# Side-chain requirements of a minibinder against YdaF

The starting design is a 74-residue helical minibinder that rests its third helix, the following loop and the start of its fourth helix against the ribosomal N-acetyltransferase YdaF. All structures and effects on binding described here are computed predictions, not measurements.

Target sequence: MRTEVDFLARGPRVGIRNFTLEDSEEFITLAAASRALHTPWLFPPTDPAAYATYANRLRTDPTRHGFLVCERSDGRIAGFININNVVEGAFLSGALGYGAFAPAAGRGLMAEGLGLVVRHAFTTLGLHRLEANIQPANAASINLVRRAGFRLEGYSPDFLFLDGAWRDHERWAITEEMTRRGGAGGARETPGARGHDDTTG

Starting design: MVTLDDVADAVFAEDFAAAYRLAIEVEGSGTEEERRLLRRYGRSFMFPEFLSDEQREEIIAAMKAVAERYRARR

Modelled complex:
């Protein structure tokens, strides 16, 4: 099994790794099978030529970092998480794009993968901040980043031109400082305070 | 100093991410409408996975049309 050797970071169920050209057939098959899950939000490549262009750009463009989220048990691709529009210097930031593939959706794998990407971005890539700009109707995406510790910073009217119109987005963000405080403080939550951190109840 | 010529060069080279990054720096070159359109359309290329092939081609055509109008007039 080649999965453990290739991982940049790993958690209990998933690891993250770079895109390769050898991933083409698996990726495009999963993307095609996941069209209903992704519409209207995402359009990952579904043919080999489009995949090659996409994967090569993620490998070679210094303003982008692409990650496949893979199950540790069998190495299968569960989804992808990309950091786009990387700005270094005074900002040290990037903006996320991500999607689960249908076989892995709803199983918490993407939340685990996102945690690995955030940690990797802050410890290895030297970034300070990650944004997710999410259309308000995309509740699943909003729930994912909220559970991952992102903070809602604001509302951006007419943010991106998508599907024939300017679409509003919510700006969610996480900073390196937040993960240190969240990790120290968020790892401990008393049951009496909220009553929902008790996994037996 | 970045001008709309630099943006148009990037558009014609089909480096649309670069075209956007240049367009947000332009001051005083081209019309206000030309600068605004190139910035607005170019931003979507920062998130390529949000665009279908049809949506991408539509935006490409729009950006090229603005760049062509600028070049023909200057």
């Amino acid at each position: 099994m080649r999965t453990e050797v290739d991982f940049l970071a790993r958690g209990p169920r998933v690891g993250i790794r770079n895109f390769t050209l050898e991933d083409s057939e698996e990726f495009i098959t999963l993307a095609a099978a996941s069209r209903a899950l992704h519409t209207p939000w995402l359009f990952p490549p579904t043919d080999p030529a489009a995949y090659a262009t996409y994967a090569n750009r993620l490998r070679t463009d210094p303003t982008r970092h692409g990650f496949l989220v893979c199950e540790r048990s069998d190495g299968r691709i569960a989804g992808f998480i990309n950091i786009n529009n990387v700005v270094e210097g005074a900002f040290l930031s990037g903006a996320l794009g991500y999607g689960a593939f249908a076989p892995a959706a709803g199983r918490g794998l993407m939340a685990e993968g996102l945690g690995l990407v955030v940690r990797h971005a802050f410890t290895t890539l030297g970034l300070h901040r990650l944004e997710a700009n999410i259309q308000p109707a995309n509740a699943a995406s909003i729930n994912l980043v909220r559970r991952a510790g992102f903070r809602l910073e604001g509302y951006s009217p007419d943010f991106l031109f998508l599907d024939g119109a300017w679409r509003d987005h919510e700006r969610w963000a996480i900073t390196e400082e937040m993960t240190r405080r969240g990790g120290a403080g968020g790892a401990r939550e008393t049951p009496g305070a909220r009553g929902h951190d008790d996994t037996t109840g | 100093m970045v001008t709309l010529d630099d943006v148009a060069d990037a558009v014609f080279a089909e480096d649309f991410a670069a075209a956007y990054r240049l367009a947000i720096e332009v001051e005083g070159s081209g019309t206000e409408e030309e600068r605004r359109l190139l910035r607005r359309y170019g931003r979507s290329f920062m998130f390529p996975e949000f665009l279908s092939d049809e949506q991408r081609e539509e935006i490409i055509a729009a950006m090229k049309a603005v760049a062509e109008r600028y070049r023909a007039r200057r």

From binder helix 3, Arg40 and Tyr41 lie against target Trp166 and Phe161, while Arg43 and Ser44 hydrogen-bond to the backbone of the target strand at Phe159 and Phe161. In the binder loop, Phe47 and Phe50 both meet target Leu160, and Glu49 hydrogen-bonds to target Phe43 and Asn84. Gln55, in helix 4, reaches target Asp163. Each candidate is built on and compared with the best design so far, called the working design.

## Helices 3 and 4 and their connecting loop

The first candidate, R43Y+P48E, is classed as affinity-reducing in the prediction. Binder Pro48 rests on target Arg64, and glutamate in its place forms salt bridges with target Arg57 and Arg64. Tyr43, however, trades the arginine's bond to the target Phe159 backbone for one to Asn85. The binder shifts, and its Arg40, Tyr41 and Ser44 lose their contacts with target Trp166 and Phe161. The new charge pairs apparently cannot offset these losses, and neither substitution is kept.

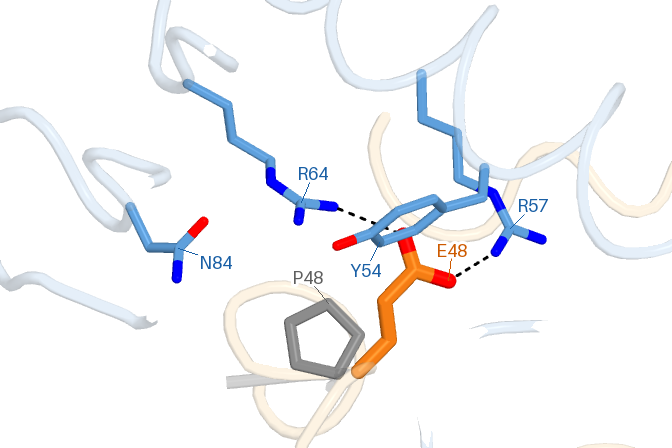
P48E beside target Tyr54, Arg57, Arg64 and Asn84, with the old side chain gray, the new one orange and target residues blue. Each close-up shows one of several predicted models, with close polar atoms joined by dashes; the description keeps to bonds found in a majority of the models.

Introduced into the starting design, R40K+Q55F is predicted to strengthen binding. Lys40 retains the contact with target Trp166 and adds Phe161. Where Gln55 met only target Asp163, Phe55 also covers Phe161 and Leu162. An aromatic ring plausibly suits this hydrophobic patch better than an amide, although the two substitutions cannot be credited separately. Both enter the working design.

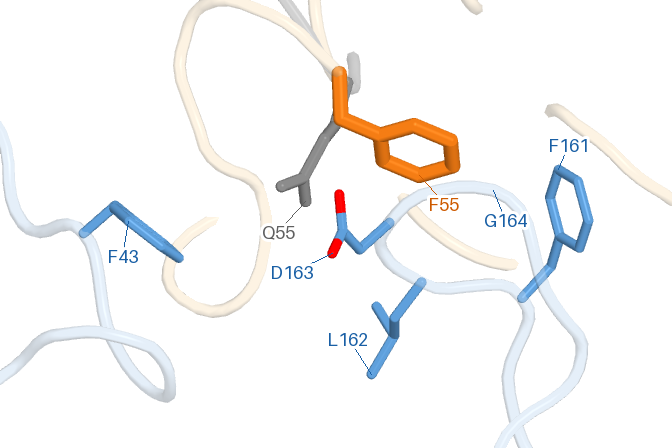
Q55F with target Phe43, Phe161, Leu162 and Asp163.

The R43F candidate is modelled as a far worse binder than the working design and is discarded. Arg43 donates a hydrogen bond to the backbone of target Phe159, which a phenyl ring cannot do. The variant has no reliable placement on the target, so the missing bond is only an inferred cause.

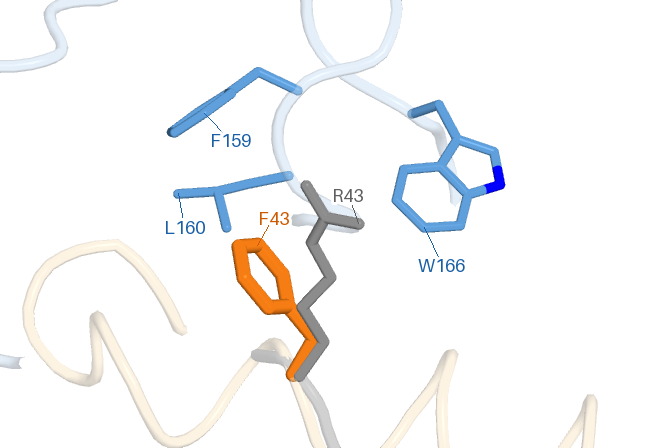
R43F, laid onto the earlier design's pose, with target Phe159, Leu160 and Trp166.

For L51I+I59L, the expectation is essentially unchanged binding. Leu51 in the binder loop grazes target Phe43 and Leu162, and isoleucine grazes only Phe43. Position 59, in helix 4, makes no lasting target contact with either side chain. These conservative exchanges lie at or beyond the rim of the interface, and neither is adopted.

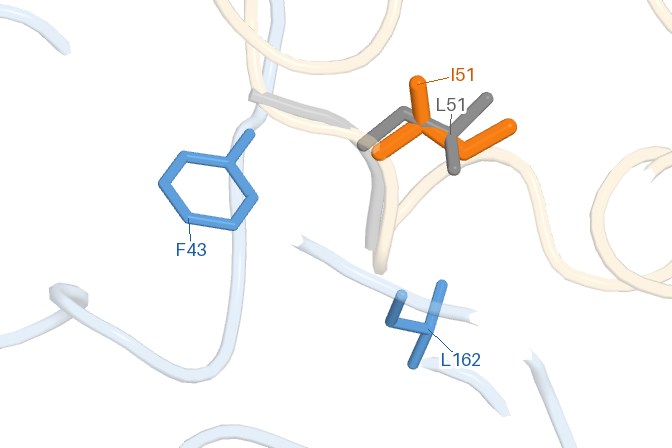
L51I near target Phe43 and Leu162.

K40R+F55E appears to hurt predicted binding and is set aside. The restored Arg40 gains a salt bridge to target Asp158 but leaves Phe161. Glu55 also leaves target Phe161, and although it hydrogen-bonds to the backbone of target Asp163, it brings two negative charges close together. Uncovering the aromatic ring and adding repulsion may outweigh the new polar bonds.

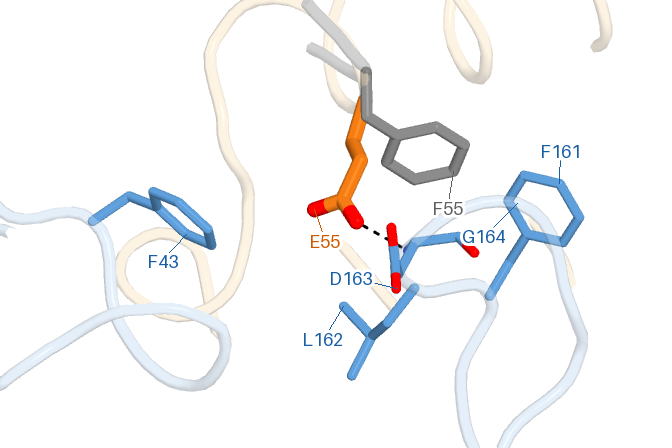
F55E with target Phe43, Phe161, Leu162 and Asp163.

The prediction classes M46S+F55R as strongly affinity-reducing, so the working design stands. At the end of helix 3, Met46 lies against target Asn85, whereas serine forms hydrogen bonds with target Asn85 and Arg64. Arg55 touches target Asp163 and Gly164 but gives up Phe161 and Leu162. A charge complementary to the aspartate seems a poor exchange for hydrophobic cover, though losing the methionine may also contribute.

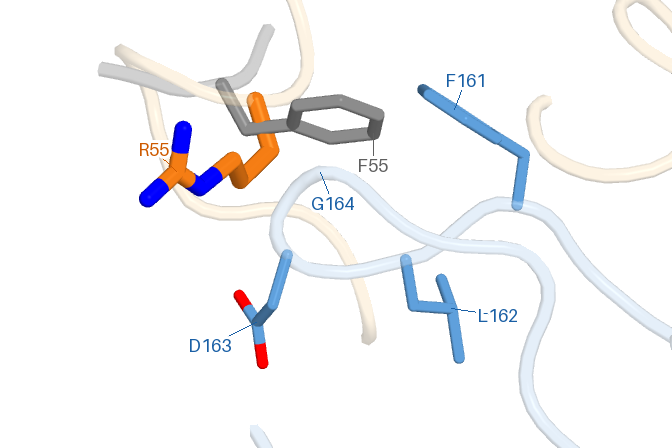
F55R with target Phe161, Leu162, Asp163 and Gly164.

## The Arg57 edge of the target

Placed in the working design, E14I is expected to impair binding and is not retained. Glu14, in the loop after binder helix 1, makes a backbone hydrogen bond with target Arg57, while Ile14 only brushes that residue. The branched side chain may alter the local backbone, or the positively charged arginine may simply favor an acidic neighbor.

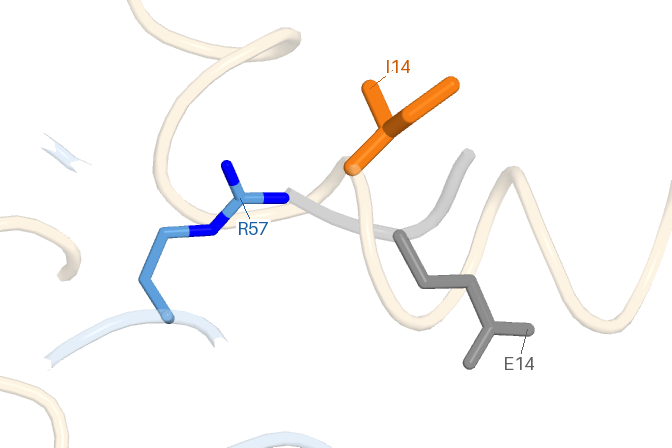
E14I near target Arg57, with the old binder laid onto the new pose.

## The central binder loop and its flanks

R43V+F50S gives a much poorer predicted binder and is dropped. Phe50 normally sits among target Leu42, Gly97, Leu160 and Leu162, a largely nonpolar site that serine is too small and polar to fill. Valine, in turn, cannot reproduce the bond from Arg43 to target Phe159. No dependable bound structure emerges, and since replacing Arg43 alone can be as damaging, the serine's share is unknown.

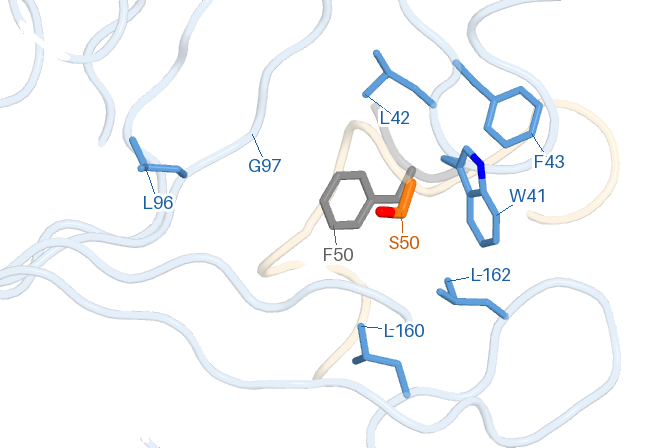
F50S among target Trp41, Leu42, Gly97, Leu160 and Leu162.

For M46Y+S52I, the forecast is much weaker binding, and the pair is not carried forward. In the working design, Met46 contacts target Asn85 and Ser52 contacts target Phe43. Both replacements are bulkier and could crowd the two ends of the binder loop, but the variant's position is too uncertain to show whether either does.

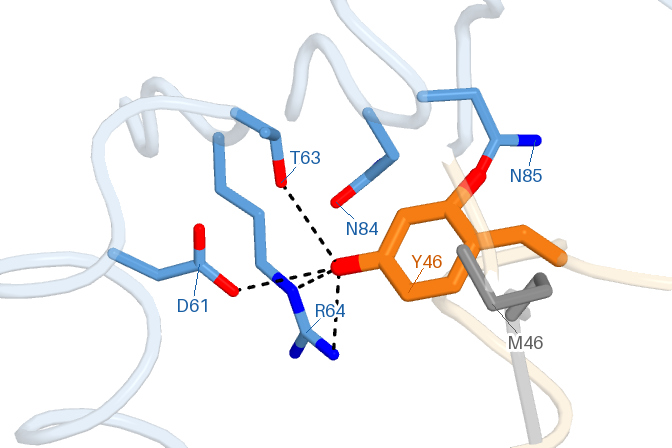
M46Y with target Asp61, Thr63, Arg64, Asn84 and Asn85.

F55E on its own seems to weaken modelled binding, so Phe55 stays. Glutamate again keeps contact with target Leu162 and Asp163 and bonds to the latter's backbone, while losing target Phe161. With Lys40 unchanged, this candidate shows that the substitution at position 55 is enough to incur a penalty, probably through lost aromatic packing.

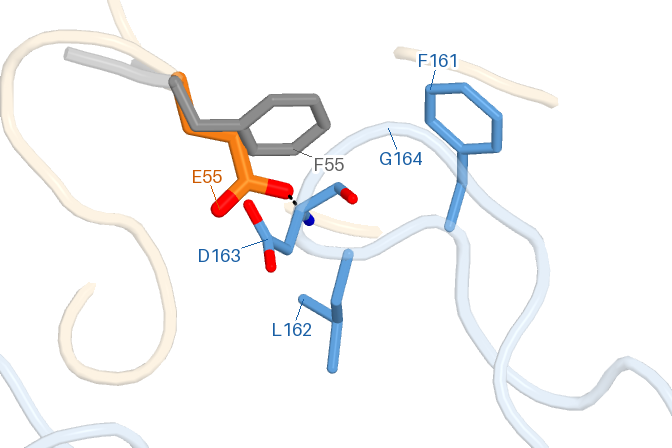
F55E with target Phe161, Leu162, Asp163 and Gly164.

F55Y is computed to be affinity-reducing and is also left behind. Tyrosine preserves the ring's contacts with target Phe161, Leu162 and Asp163 and adds Gly164, so the contacts alone do not explain the result. One possibility is that the patch disfavors polar groups, even a single hydroxyl, which would fit the results with glutamine, glutamate and arginine at this position.

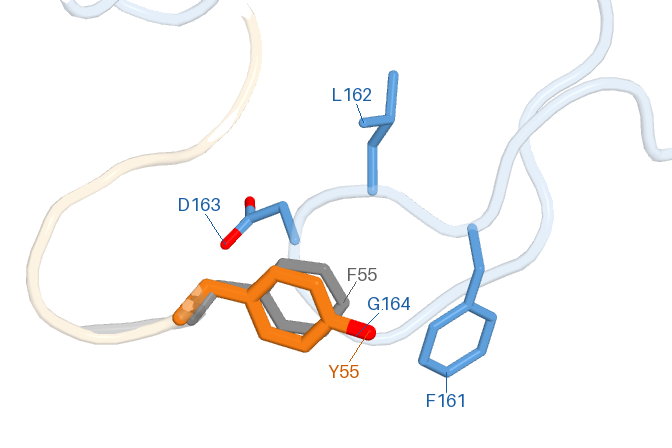
F55Y with target Phe161, Leu162, Asp163 and Gly164.

## The binder scaffold and the target's Asn82–Asn84 strand

Added to the working design, G28A+R36E boosts predicted binding, and both substitutions are carried forward. Neither position, in helices 2 and 3 respectively, touches the target consistently before or after. Elsewhere, binder Asp15 gains a salt bridge with target Arg57 and binder Met46 a backbone hydrogen bond with target Asn85, while binder Ser44 and Phe45 lose hydrogen bonds. The benefit is presumably indirect. Alanine favors a helix more than glycine does, but its role is not isolated here.

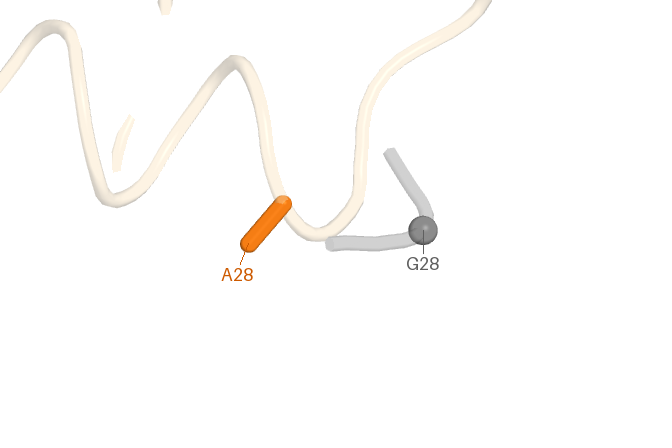
G28A, with the old binder laid onto the new pose and no target residue close enough to draw.

The E49D candidate is predicted to be a better binder and becomes the working design. Glu49 pairs its backbone with that of target Phe43, hydrogen-bonds to target Asn82 and Asn84, and forms a salt bridge with target Arg64. Aspartate, one methylene shorter, keeps those hydrogen bonds, gives up the salt bridge and exchanges a contact with target Leu42 for one with Gly97. The shorter side chain may fit the two asparagines more comfortably. Binder Asp15 also loses its salt bridge, so neither ion pair appears essential.

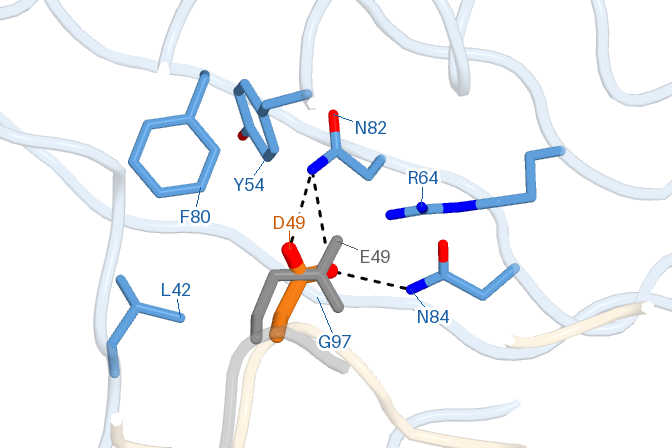
E49D among target Leu42, Arg64, Asn82, Asn84 and Gly97.

For A17N, the prediction is little or no change in binding. Alanine and asparagine alike make only glancing contact from helix 2 with target Asp61 and Thr63. The amide appears to find no steady partner there, and Ala17 remains.

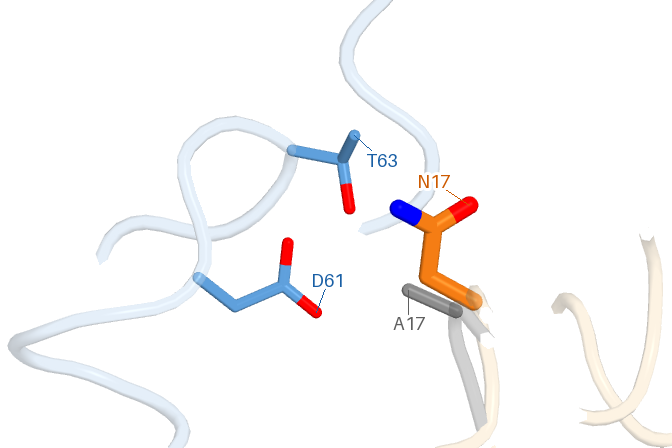
A17N near target Asp61 and Thr63.

## Binder aromatics along the target's Phe159–Leu162 strand

F50D+F55Y appears to harm predicted binding severely and is rejected. Phe50 lies against target Leu160 and Leu162, and Phe55 against target Phe161, Leu162 and Asp163, but the variant cannot be placed with confidence. Since F55Y alone carries a smaller penalty in an earlier working design, putting a charged aspartate against the leucines probably adds much of the damage.

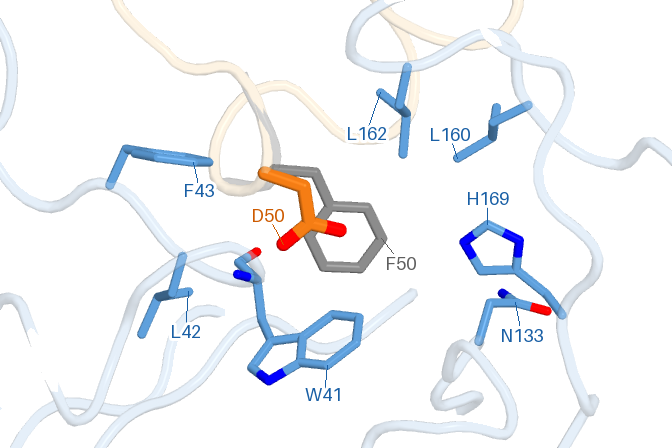
F50D, laid onto the earlier design's pose, with target Leu42, Phe43, Leu160 and Leu162.

F47N is classed by the computation as strongly affinity-reducing and is not kept. Phe47 in the binder loop nestles against target Asn133, Phe159 and Leu160, whereas the asparagine variant yields no trustworthy bound arrangement. As the only substitution, it points to the large nonpolar ring as an anchor that a small amide cannot replace.

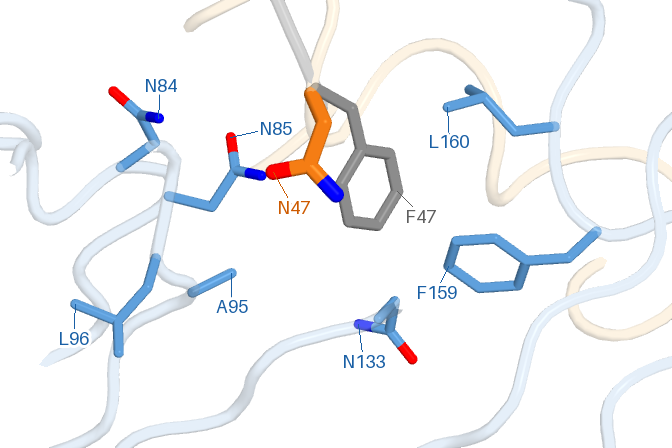
F47N with target Asn84, Ala95, Asn133, Phe159 and Leu160.

## The resulting interface

The best design overall carries G28A+R36E+R40K+E49D+Q55F. It is predicted to bind far better than the starting design, and its interface is modelled with confidence.

Final design: MVTLDDVADAVFAEDFAAAYRLAIEVEASGTEEERELLRKYGRSFMFPDFLSDEFREEIIAAMKAVAERYRARR

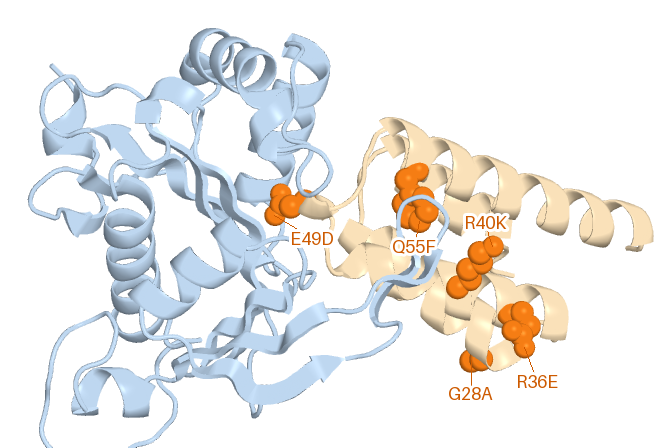
The whole final complex, with the target pale blue, the binder pale orange and side chains that differ from the start shown as orange spheres.

The predictions favor a binder that covers the hydrophobic Phe159–Leu162 strand of YdaF with phenylalanines at positions 47, 50 and 55, supported by binder Lys40 and Tyr41 against target Phe161. At position 49 they prefer aspartate to glutamate, with hydrogen bonds to target Asn82 and Asn84 and backbone pairing with target Phe43. They also favor keeping binder Arg43: it is not among the final design's main contacts, yet every candidate that replaces it fares worse. Binder Glu14 is preferred to isoleucine beside target Arg57, and the scaffold pair Ala28 and Glu36 seems to help from outside the interface.

The predictions disfavor polar or charged replacements for the three phenylalanines, including even tyrosine at position 55. They also argue for leaving binder Met46 and Ser52 alone, although that evidence comes only from paired substitutions. Extra salt bridges and hydrogen bonds are not expected to improve binding when they come at the cost of packing against this target strand.